Engineer: A methionine sits on a helix at the heart of this site, with phenylalanines and acidic residues nearby. The target is a VapC family toxin of a type II toxin-antitoxin system from Cyclobacteriaceae, and the binder is a nanobody.

Target: MNKMLFDANVLLDFFLERNPHPEKIEKLFSLIDNKTVEGYVTVSILQICAYYLTSAKGVEVAKEVLEMIILKFQLLEGTKKTVLNALKSEHRDIEDAIHYFIAVEYEMNAIVTLDKNFIKLSSRYLPIYSPSDLLRVLG

Starting nanobody: DVQLQASGGGSVQAGGSLRLSCVASQNTSRYFATGWYRQVPGSQRERVALIDGGNTIYAGSVEGRFTISRDNAKNSIYLQMNNLKPEDSAVYYCRAIGPRFYWGQGTQVTVSS

Co-folded model of the target and the binder:
């Protein structure tokens, strides 16, 4: 079972060419294509992507990319319970905490992010990987 | 530098069929998604079909009549267009999105009544 919640920065790194070597992220997307990984994003992750894609590439390209994201990824939303659990946690980044508890509620097997502080929340029960580390674990 | 080369357009009577092909300069498995768009003069390009590895989406006006497919070994994306209608007349463009965003050259489809 390889259900993975992808943080916005992974998608944005790819679509905004923030990393000149996108091969690892391309490989992860190919694993979603062949069903080795089930890719998930939240609605708020889509909203973050929409903001930055519109700013960088204009609204029509942003809509196009978002349509393609929802073709490849499944959507999750949090509940009141998930938000309350996040607010009770000791994690100082409220957004990361909310995504963490959404991943727990929907039984994700991991979170994929480029945020080093988010990776520090990683545990045996919910690993949080960079793209590079995830590929190493899966290979 | 031409990244996507589309072909297969032409003239056909209503009810006929055409198959569009688009050959990419790189393996199509490297793109996040690929598809076909069309444009009539005076309108914006509209999405006809998209495909990633296992998922497809179609414009409602073509669903059941058009089939998108992708052959990664041949670096090609196809659009099979059946039961063509005059309102399908347009310039058709293939599209690929990855780290960079590419349009193919248009290919004209003309459907006469």
């Amino acid at each position: 079972m390889n259900k993975m919640l992808f943080d916005a920065n992974v998608l944005l790194d790819f679509f905004l060419e923030r990393n000149p070597h996108p091969e690892k992220i391309e490989k992860l997307f190919s694993l979603i294509d062949n069903k080795t990984v089930e890719g998930y994003v939240t609605v708020s992750i889509l909203q973050i992507c929409a903001y930055y894609l519109t700013s960088a590439k204009g609204v029509e390209v942003a809509k196009e990319v978002l349509e393609m994201i929802i073709l490849k990824f499944q959507l999750l939303e949090g509940t009141k319970k998930t938000v309350l659990n996040a607010l009770k946690s000791e994690h100082r980044d409220i957004e990361d905490a909310i995504h963490y508890f959404i991943a727990v509620e929907y039984e994700m097997n991991a979170i994929v992010t480029l945020d080093k502080n988010f990776i520090k929340l990683s545990s045996r029960y919910l690993p949080i990987y960079s793209p590079s580390d995830l590929l190493r674990v899966l290979g | 530098d031409v990244q996507l080369q589309a072909s297969g357009g032409g003239s056909v009577q209503a009810g006929g069929s055409l198959r569009l092909s688009c050959v990419a300069s790189q393996n199509t498995s490297r793109y996040f998604a690929t598809g076909w768009y069309r444009q009539v003069p005076g309108s914006q390009r509209e999405r006809v079909a998209l495909i990633d590895g296992g998922n497809t989406i179609y414009a409602g006006s073509v669903e059941g009549r058009f089939t998108i497919s992708r052959d990664n070994a041949k670096n090609s994306i196809y659009l099979q267009m059946n039961n063509l209608k005059p309102e399908d007349s347009a310039v058709y463009y293939c599209r690929a999105i990855g780290p960079r965003f590419y349009w193919g050259q248009g290919t004209q489809v003309t459907v006469s009544s």

How do they meet?

Analyst: Every structure and outcome here is a computed prediction, untested by experiment. Numbering runs sequentially along each chain, without an antibody scheme. The methionine is the target's Met68, surrounded by the binder's Phe32, Ala33, Leu50 and Ile97. Binder arginines pair with the target's Glu17, Glu26, Glu64 and Glu67. Each variant is compared with the incumbent, the best design so far.

Engineer: Take Gly53His/Gly98Gln. The binder's Gly53, in CDR2, grazes the target's Asp33, while Gly98, in CDR3, brushes its Phe14 and Phe15. What happens?

Analyst: The variant comes out far behind in the prediction, with no reliable binding geometry. Either glycine might provide needed space or backbone freedom, but the pair cannot tell us which.

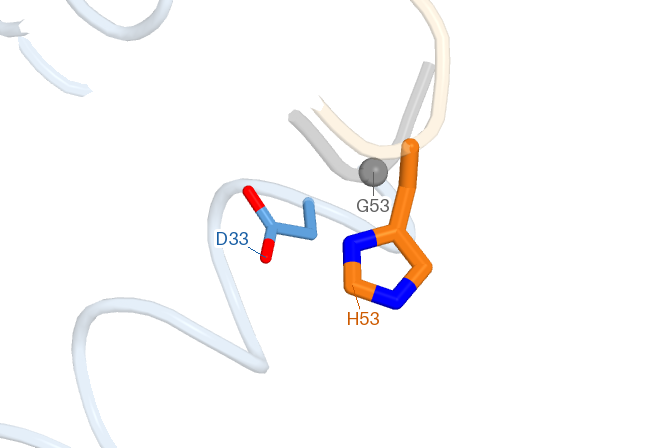
Gly53His near target Asp33, with the old side chain gray, the new one orange and target residues blue. Here and below, any dashes link polar atoms that lie close in one sampled model; the discussion ignores those that don't recur across predictions.

Engineer: What about Asn55Tyr? This CDR2 asparagine rests against the target's Leu71 and hydrogen bonds to its backbone.

Analyst: It falls far behind, and the complex no longer takes a dependable shape. A bulky ring probably cannot fit where a short polar group reaches the backbone.

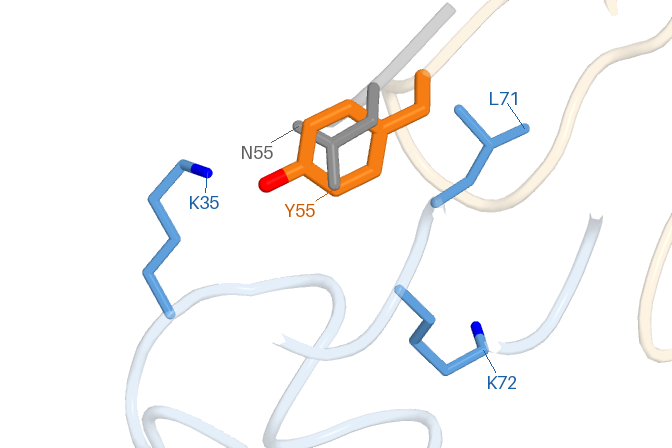
Asn55Tyr with target Lys35, Leu71 and Lys72.

Engineer: Phe101, in CDR3, lies against the target's Phe15, Lys57, Val61 and Val65. How does Phe101Asp fare?

Analyst: Plainly behind. The aspartate keeps no steady contact, and the binder's Arg30 loses its salt bridge to target Glu26. A short, charged side chain is likely a poor cover for this mostly hydrophobic patch.

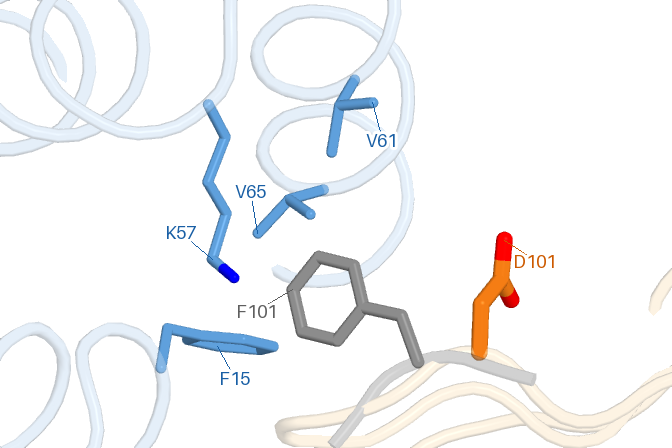
Phe101Asp with target Phe15, Lys57, Val61 and Val65.

Engineer: And Gly98Lys, at the glycine skimming target Phe14 and Phe15?

Analyst: The prediction puts it about level. The lysine forms a salt bridge with the target's Glu26, while the binder's Tyr37, Leu50 and Ile97 each lose some packing. The gains and losses may cancel, and an exposed salt bridge often adds little.

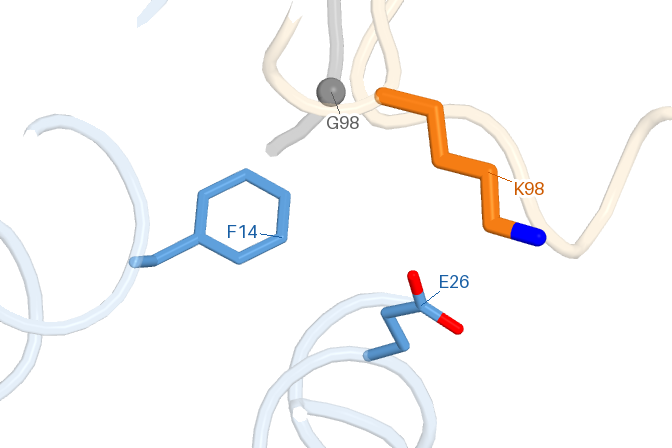
Gly98Lys with target Phe14 and Glu26.

Engineer: Suppose Gly53Asn is the only substitution, beside the target's Asp33.

Analyst: That lands far behind, without a trustworthy pose. Position 53 may lack room for a side chain or need a backbone turn that suits glycine. Either would fit the histidine variant too, though Gln98 remains untested alone.

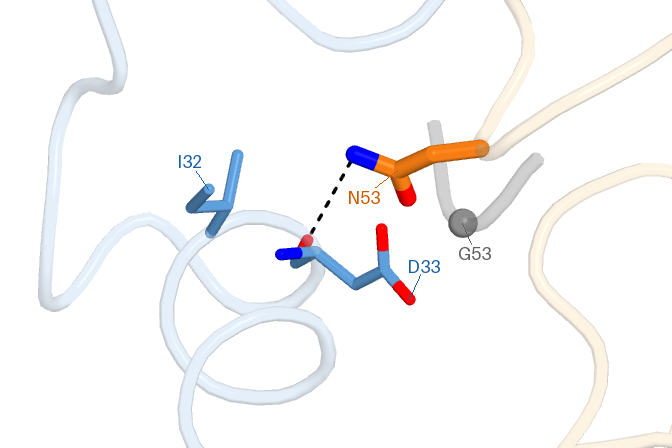
Gly53Asn with target Ile32 and Asp33.

Engineer: Thr56, in CDR2, has only glancing contact with target Leu71. What does Thr56Phe do?

Analyst: The incumbent stays far ahead, and the variant finds no convincing placement. So light an original contact doesn't explain that, although the ring might disturb the loop.

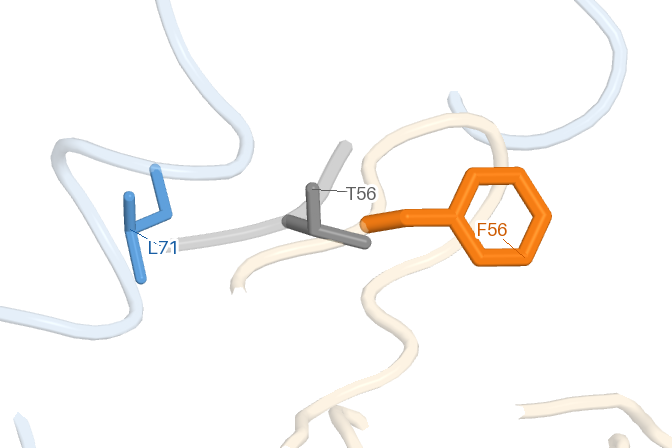
Thr56Phe with target Leu71.

Engineer: How about Gly98Ser, again at the edge of target Phe14 and Phe15?

Analyst: Neither ahead nor behind. The serine only grazes the target's Phe14 and Glu26, and contacts elsewhere shuffle. With both serine and lysine tolerated, position 98 appears fairly permissive. The starting design is still the incumbent.

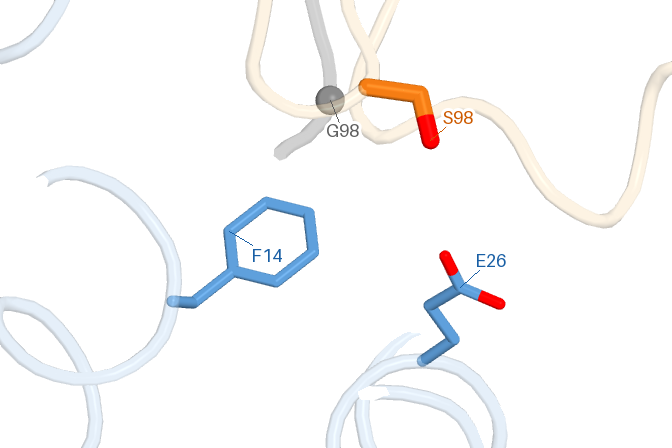
Gly98Ser with target Phe14 and Glu26.

Engineer: Consider Asp52Ser/Ile57Ser in CDR2. Both original residues touch the target's Leu71. Asp52 also forms a salt bridge with its Lys72 and sits near its Asp33.

Analyst: This comes out plainly ahead, and both substitutions carry forward. Ser52 hydrogen bonds to Lys72, and both serines still touch Leu71. The target's Asp33 gains a backbone hydrogen bond from binder Gly53 and a salt bridge with framework Arg70. Relief of repulsion between the aspartates is a plausible reason, but this variant alone cannot divide the credit.

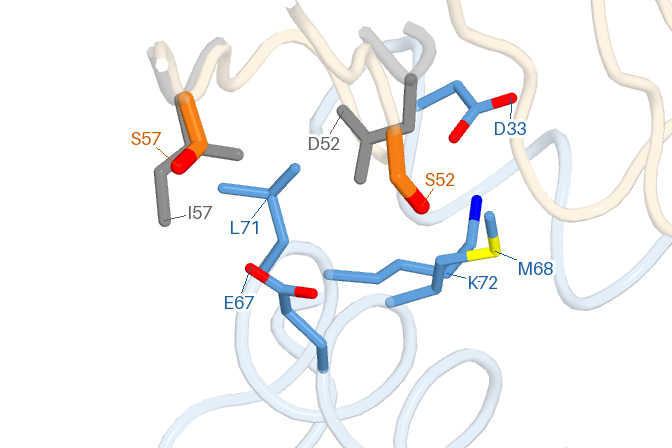
Asp52Ser/Ile57Ser with target Asp33, Glu67, Met68, Leu71 and Lys72.

Engineer: Arg95, at the base of CDR3, has a salt bridge to target Glu64. Where does Arg95Phe land?

Analyst: Far behind the new incumbent. The ring leans on the target's Met68, but the salt bridge is gone. Hydrophobic contact apparently cannot make up for taking a charged partner away from Glu64.

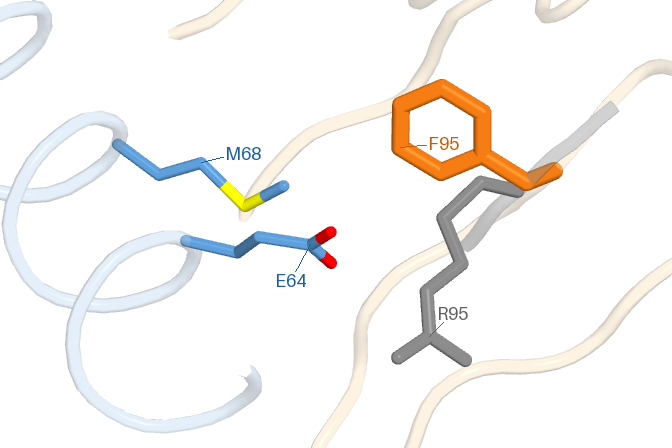
Arg95Phe with target Glu64 and Met68.

Engineer: What of Ile97Phe? In the incumbent, this CDR3 isoleucine touches the target's Phe15 and Met68.

Analyst: The prediction places it clearly ahead, so Phe97 stays. It contacts Met68 but no longer Phe15. Elsewhere, binder Leu50 gains target Leu71, and binder Phe101 lets go of target Val65. Aromatic rings often sit well against methionine, so a better fit there may be the reason.

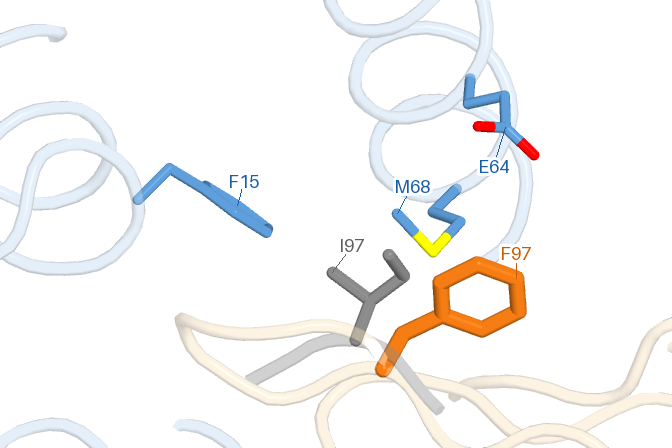
Ile97Phe with target Phe15, Glu64 and Met68.

Engineer: Tyr31, in CDR1, scarcely reaches the target's Asp33. Does Tyr31Phe make a difference?

Analyst: It comes out plainly ahead and joins the incumbent. Phe31 is just as marginal at the interface, so the contacts don't account for the gain.

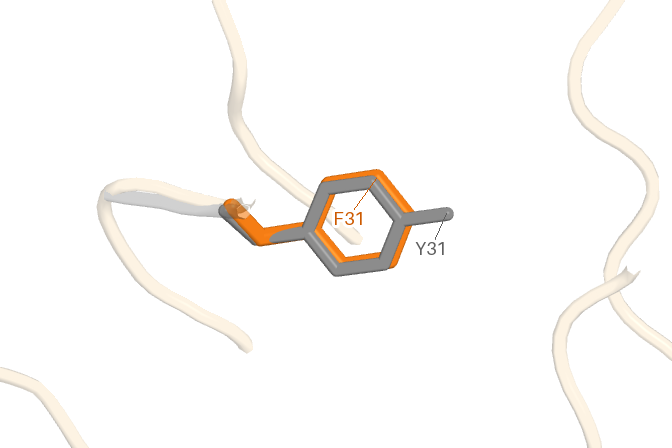
Tyr31Phe, with no target residue close enough to be drawn.

Engineer: How does Asn55Thr do, given the asparagine's packing and backbone hydrogen bond with target Leu71?

Analyst: It draws level, and Asn55 remains. Threonine preserves both interactions, while binder Ser52 picks up packing and a hydrogen bond with target Met68. A compact hydroxyl side chain seems able to do the amide's job.

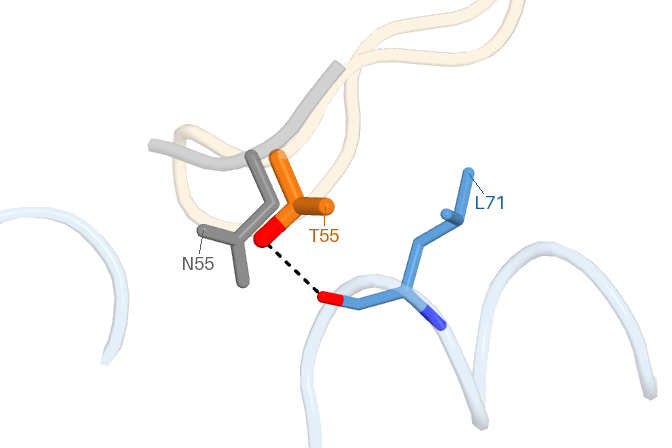
Asn55Thr with target Leu71.

Engineer: Take Arg30Asn/Phe97Ile. Arg30, in CDR1, lies along the target's Glu26 in a salt bridge, and Phe97 sits against its Met68.

Analyst: The pair finishes far behind. Asn30 hardly reaches Glu26, while Ile97 touches Phe15 and Met68 as before. Undoing the earlier gain at 97 probably costs something, and losing the salt bridge may add to it, but Arg30's share is not isolated.

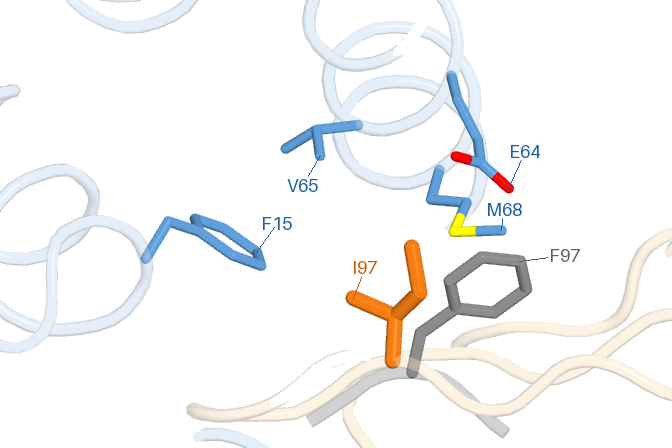
Phe97Ile with target Phe15, Glu64, Val65 and Met68.

Engineer: And Asn55Ser, at that same backbone contact with target Leu71?

Analyst: No real change, so it is not adopted. Serine also keeps the hydrogen bond and the packing. Set beside asparagine, threonine and tyrosine, it suggests that this position needs a small hydrogen-bond donor.

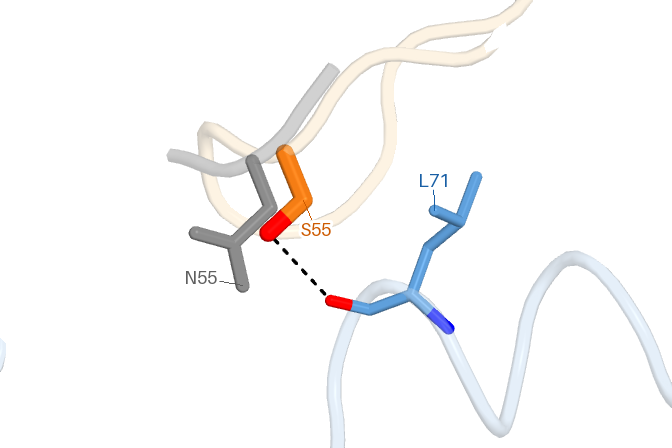
Asn55Ser with target Leu71.

Engineer: The binder's Ser29, in CDR1, brushes the target's Ser30 and Asp33. What comes of Ser29Thr?

Analyst: Essentially a tie, and Ser29 stays. The threonine just skims the target's Glu26 and Ser30. At this rim position, an extra methyl group probably has little to engage.

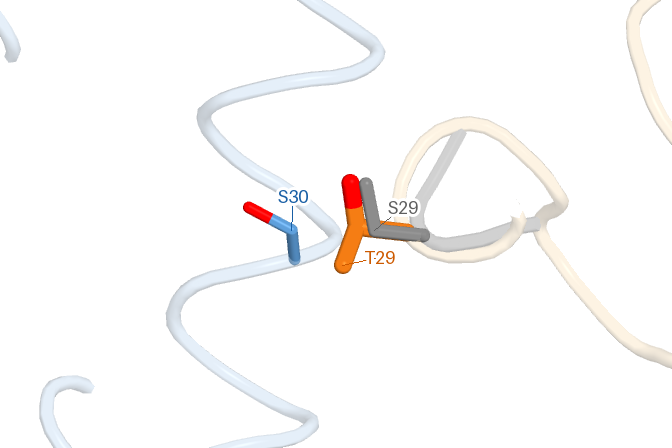
Ser29Thr with target Ser30.

Engineer: Phe32, in CDR1, nestles among the target's Phe14, Phe15, Phe29, Met68, Ile69, Lys72 and Phe73, with a backbone hydrogen bond to Lys72. What about Phe32Trp?

Analyst: It comes out far behind in the prediction. Tryptophan retains those contacts, reaches target Leu11 and hydrogen bonds to the Met68 backbone. However, binder Ala33 leaves Met68, and the hydrogen bonds from binder Tyr37 to target Glu64 and from binder Gly53 to target Asp33 disappear. The larger ring may overfill the pocket and shift the surrounding interface.

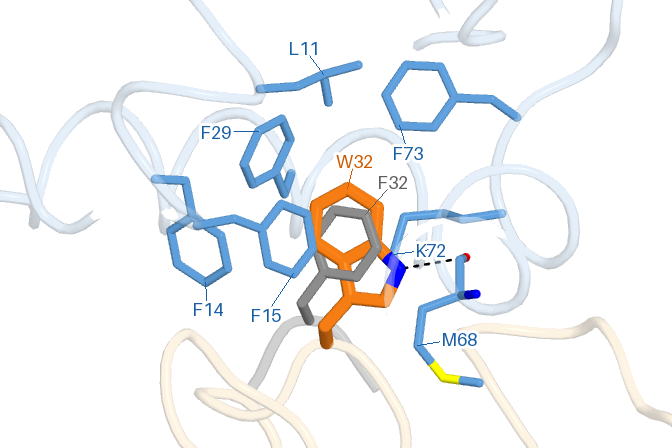
Phe32Trp with target Leu11, Phe14, Phe15, Phe29, Met68, Lys72 and Phe73.

Engineer: Ser57Ile restores the original residue where the serine touches target Leu71. How does it compare?

Analyst: About even, so Ser57 is kept. Isoleucine contacts the target's Glu67 and Leu71, while binder Leu50 slips off Met68. That points to Asp52Ser as the likely source of the earlier joint gain, although the background has since changed.

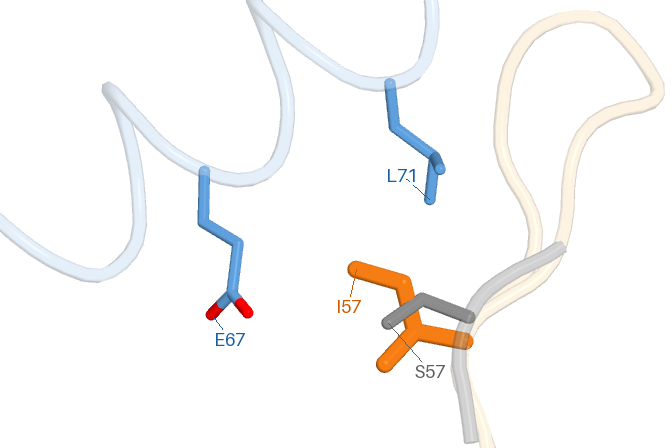
Ser57Ile with target Glu67 and Leu71.

Engineer: What about Ala33Phe/Arg95His? The binder's Ala33, in CDR1, touches target Met68, and Arg95 pairs with target Glu64.

Analyst: This one is plainly behind. Phe33 spreads across the target's Met68, Leu71 and Lys72, while binder Leu50 and Ser52 lose their hold on Leu71. His95 only grazes Met68 and makes no salt bridge. That loss echoes Arg95Phe, but crowding by Phe33 could also contribute, and the effects are not separated.

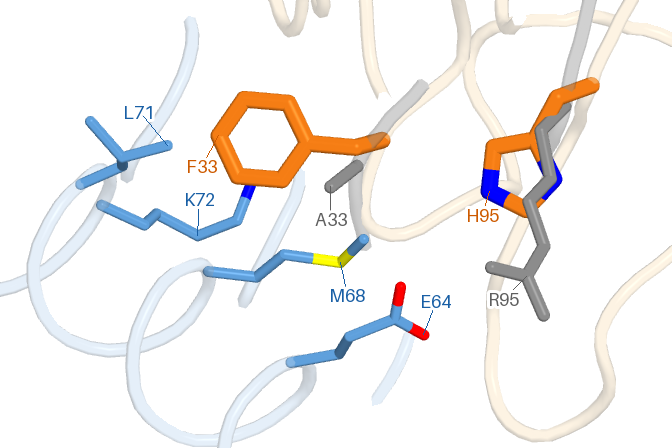
Ala33Phe/Arg95His with target Glu64, Met68, Leu71 and Lys72.

Engineer: Which design is best overall?

Analyst: The one carrying Tyr31Phe/Asp52Ser/Ile57Ser/Ile97Phe. It comes out far ahead of the start, with a confidently predicted interface.

Final nanobody: DVQLQASGGGSVQAGGSLRLSCVASQNTSRFFATGWYRQVPGSQRERVALISGGNTSYAGSVEGRFTISRDNAKNSIYLQMNNLKPEDSAVYYCRAFGPRFYWGQGTQVTVSS

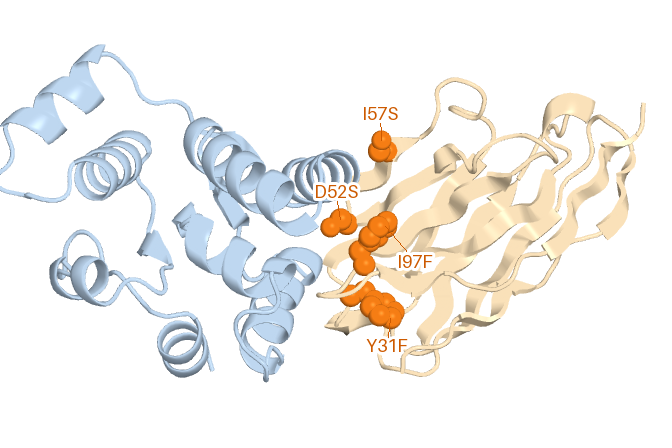
The whole final complex, with the target pale blue, the binder pale orange and side chains that differ from the start as orange spheres.

Engineer: So what does this target want from a binder?

Analyst: The predictions favor a closely fitted hydrophobic core ringed by positive charge. On the binder, Phe32 fills the aromatic pocket, Phe97 joins Ala33 and Leu50 against target Met68, and Phe101 covers target Val61 and Met68. Phe31 is preferred to tyrosine, for reasons the contacts leave open.

Around that core, Arg95 opposite target Glu64 is the best-supported charge pair. Binder Arg30, Arg47, Arg70 and Arg100 meet the target's Glu26, Glu67, Asp33 and Glu17 respectively, though none is tested alone. In CDR2, the predictions favor a small neutral residue at 52, glycine at 53 and a compact hydrogen-bond donor at 55 for the backbone of target Leu71. Binder positions 29, 57 and 98 tolerate the single substitutions tried.

They disfavor tryptophan at 32, large rings at 55 or 56, replacing Gly53 or Arg95, and an acid at 101 or, probably, at 52. Extra contacts count for little in these predictions when they displace the ones that hold the interface together.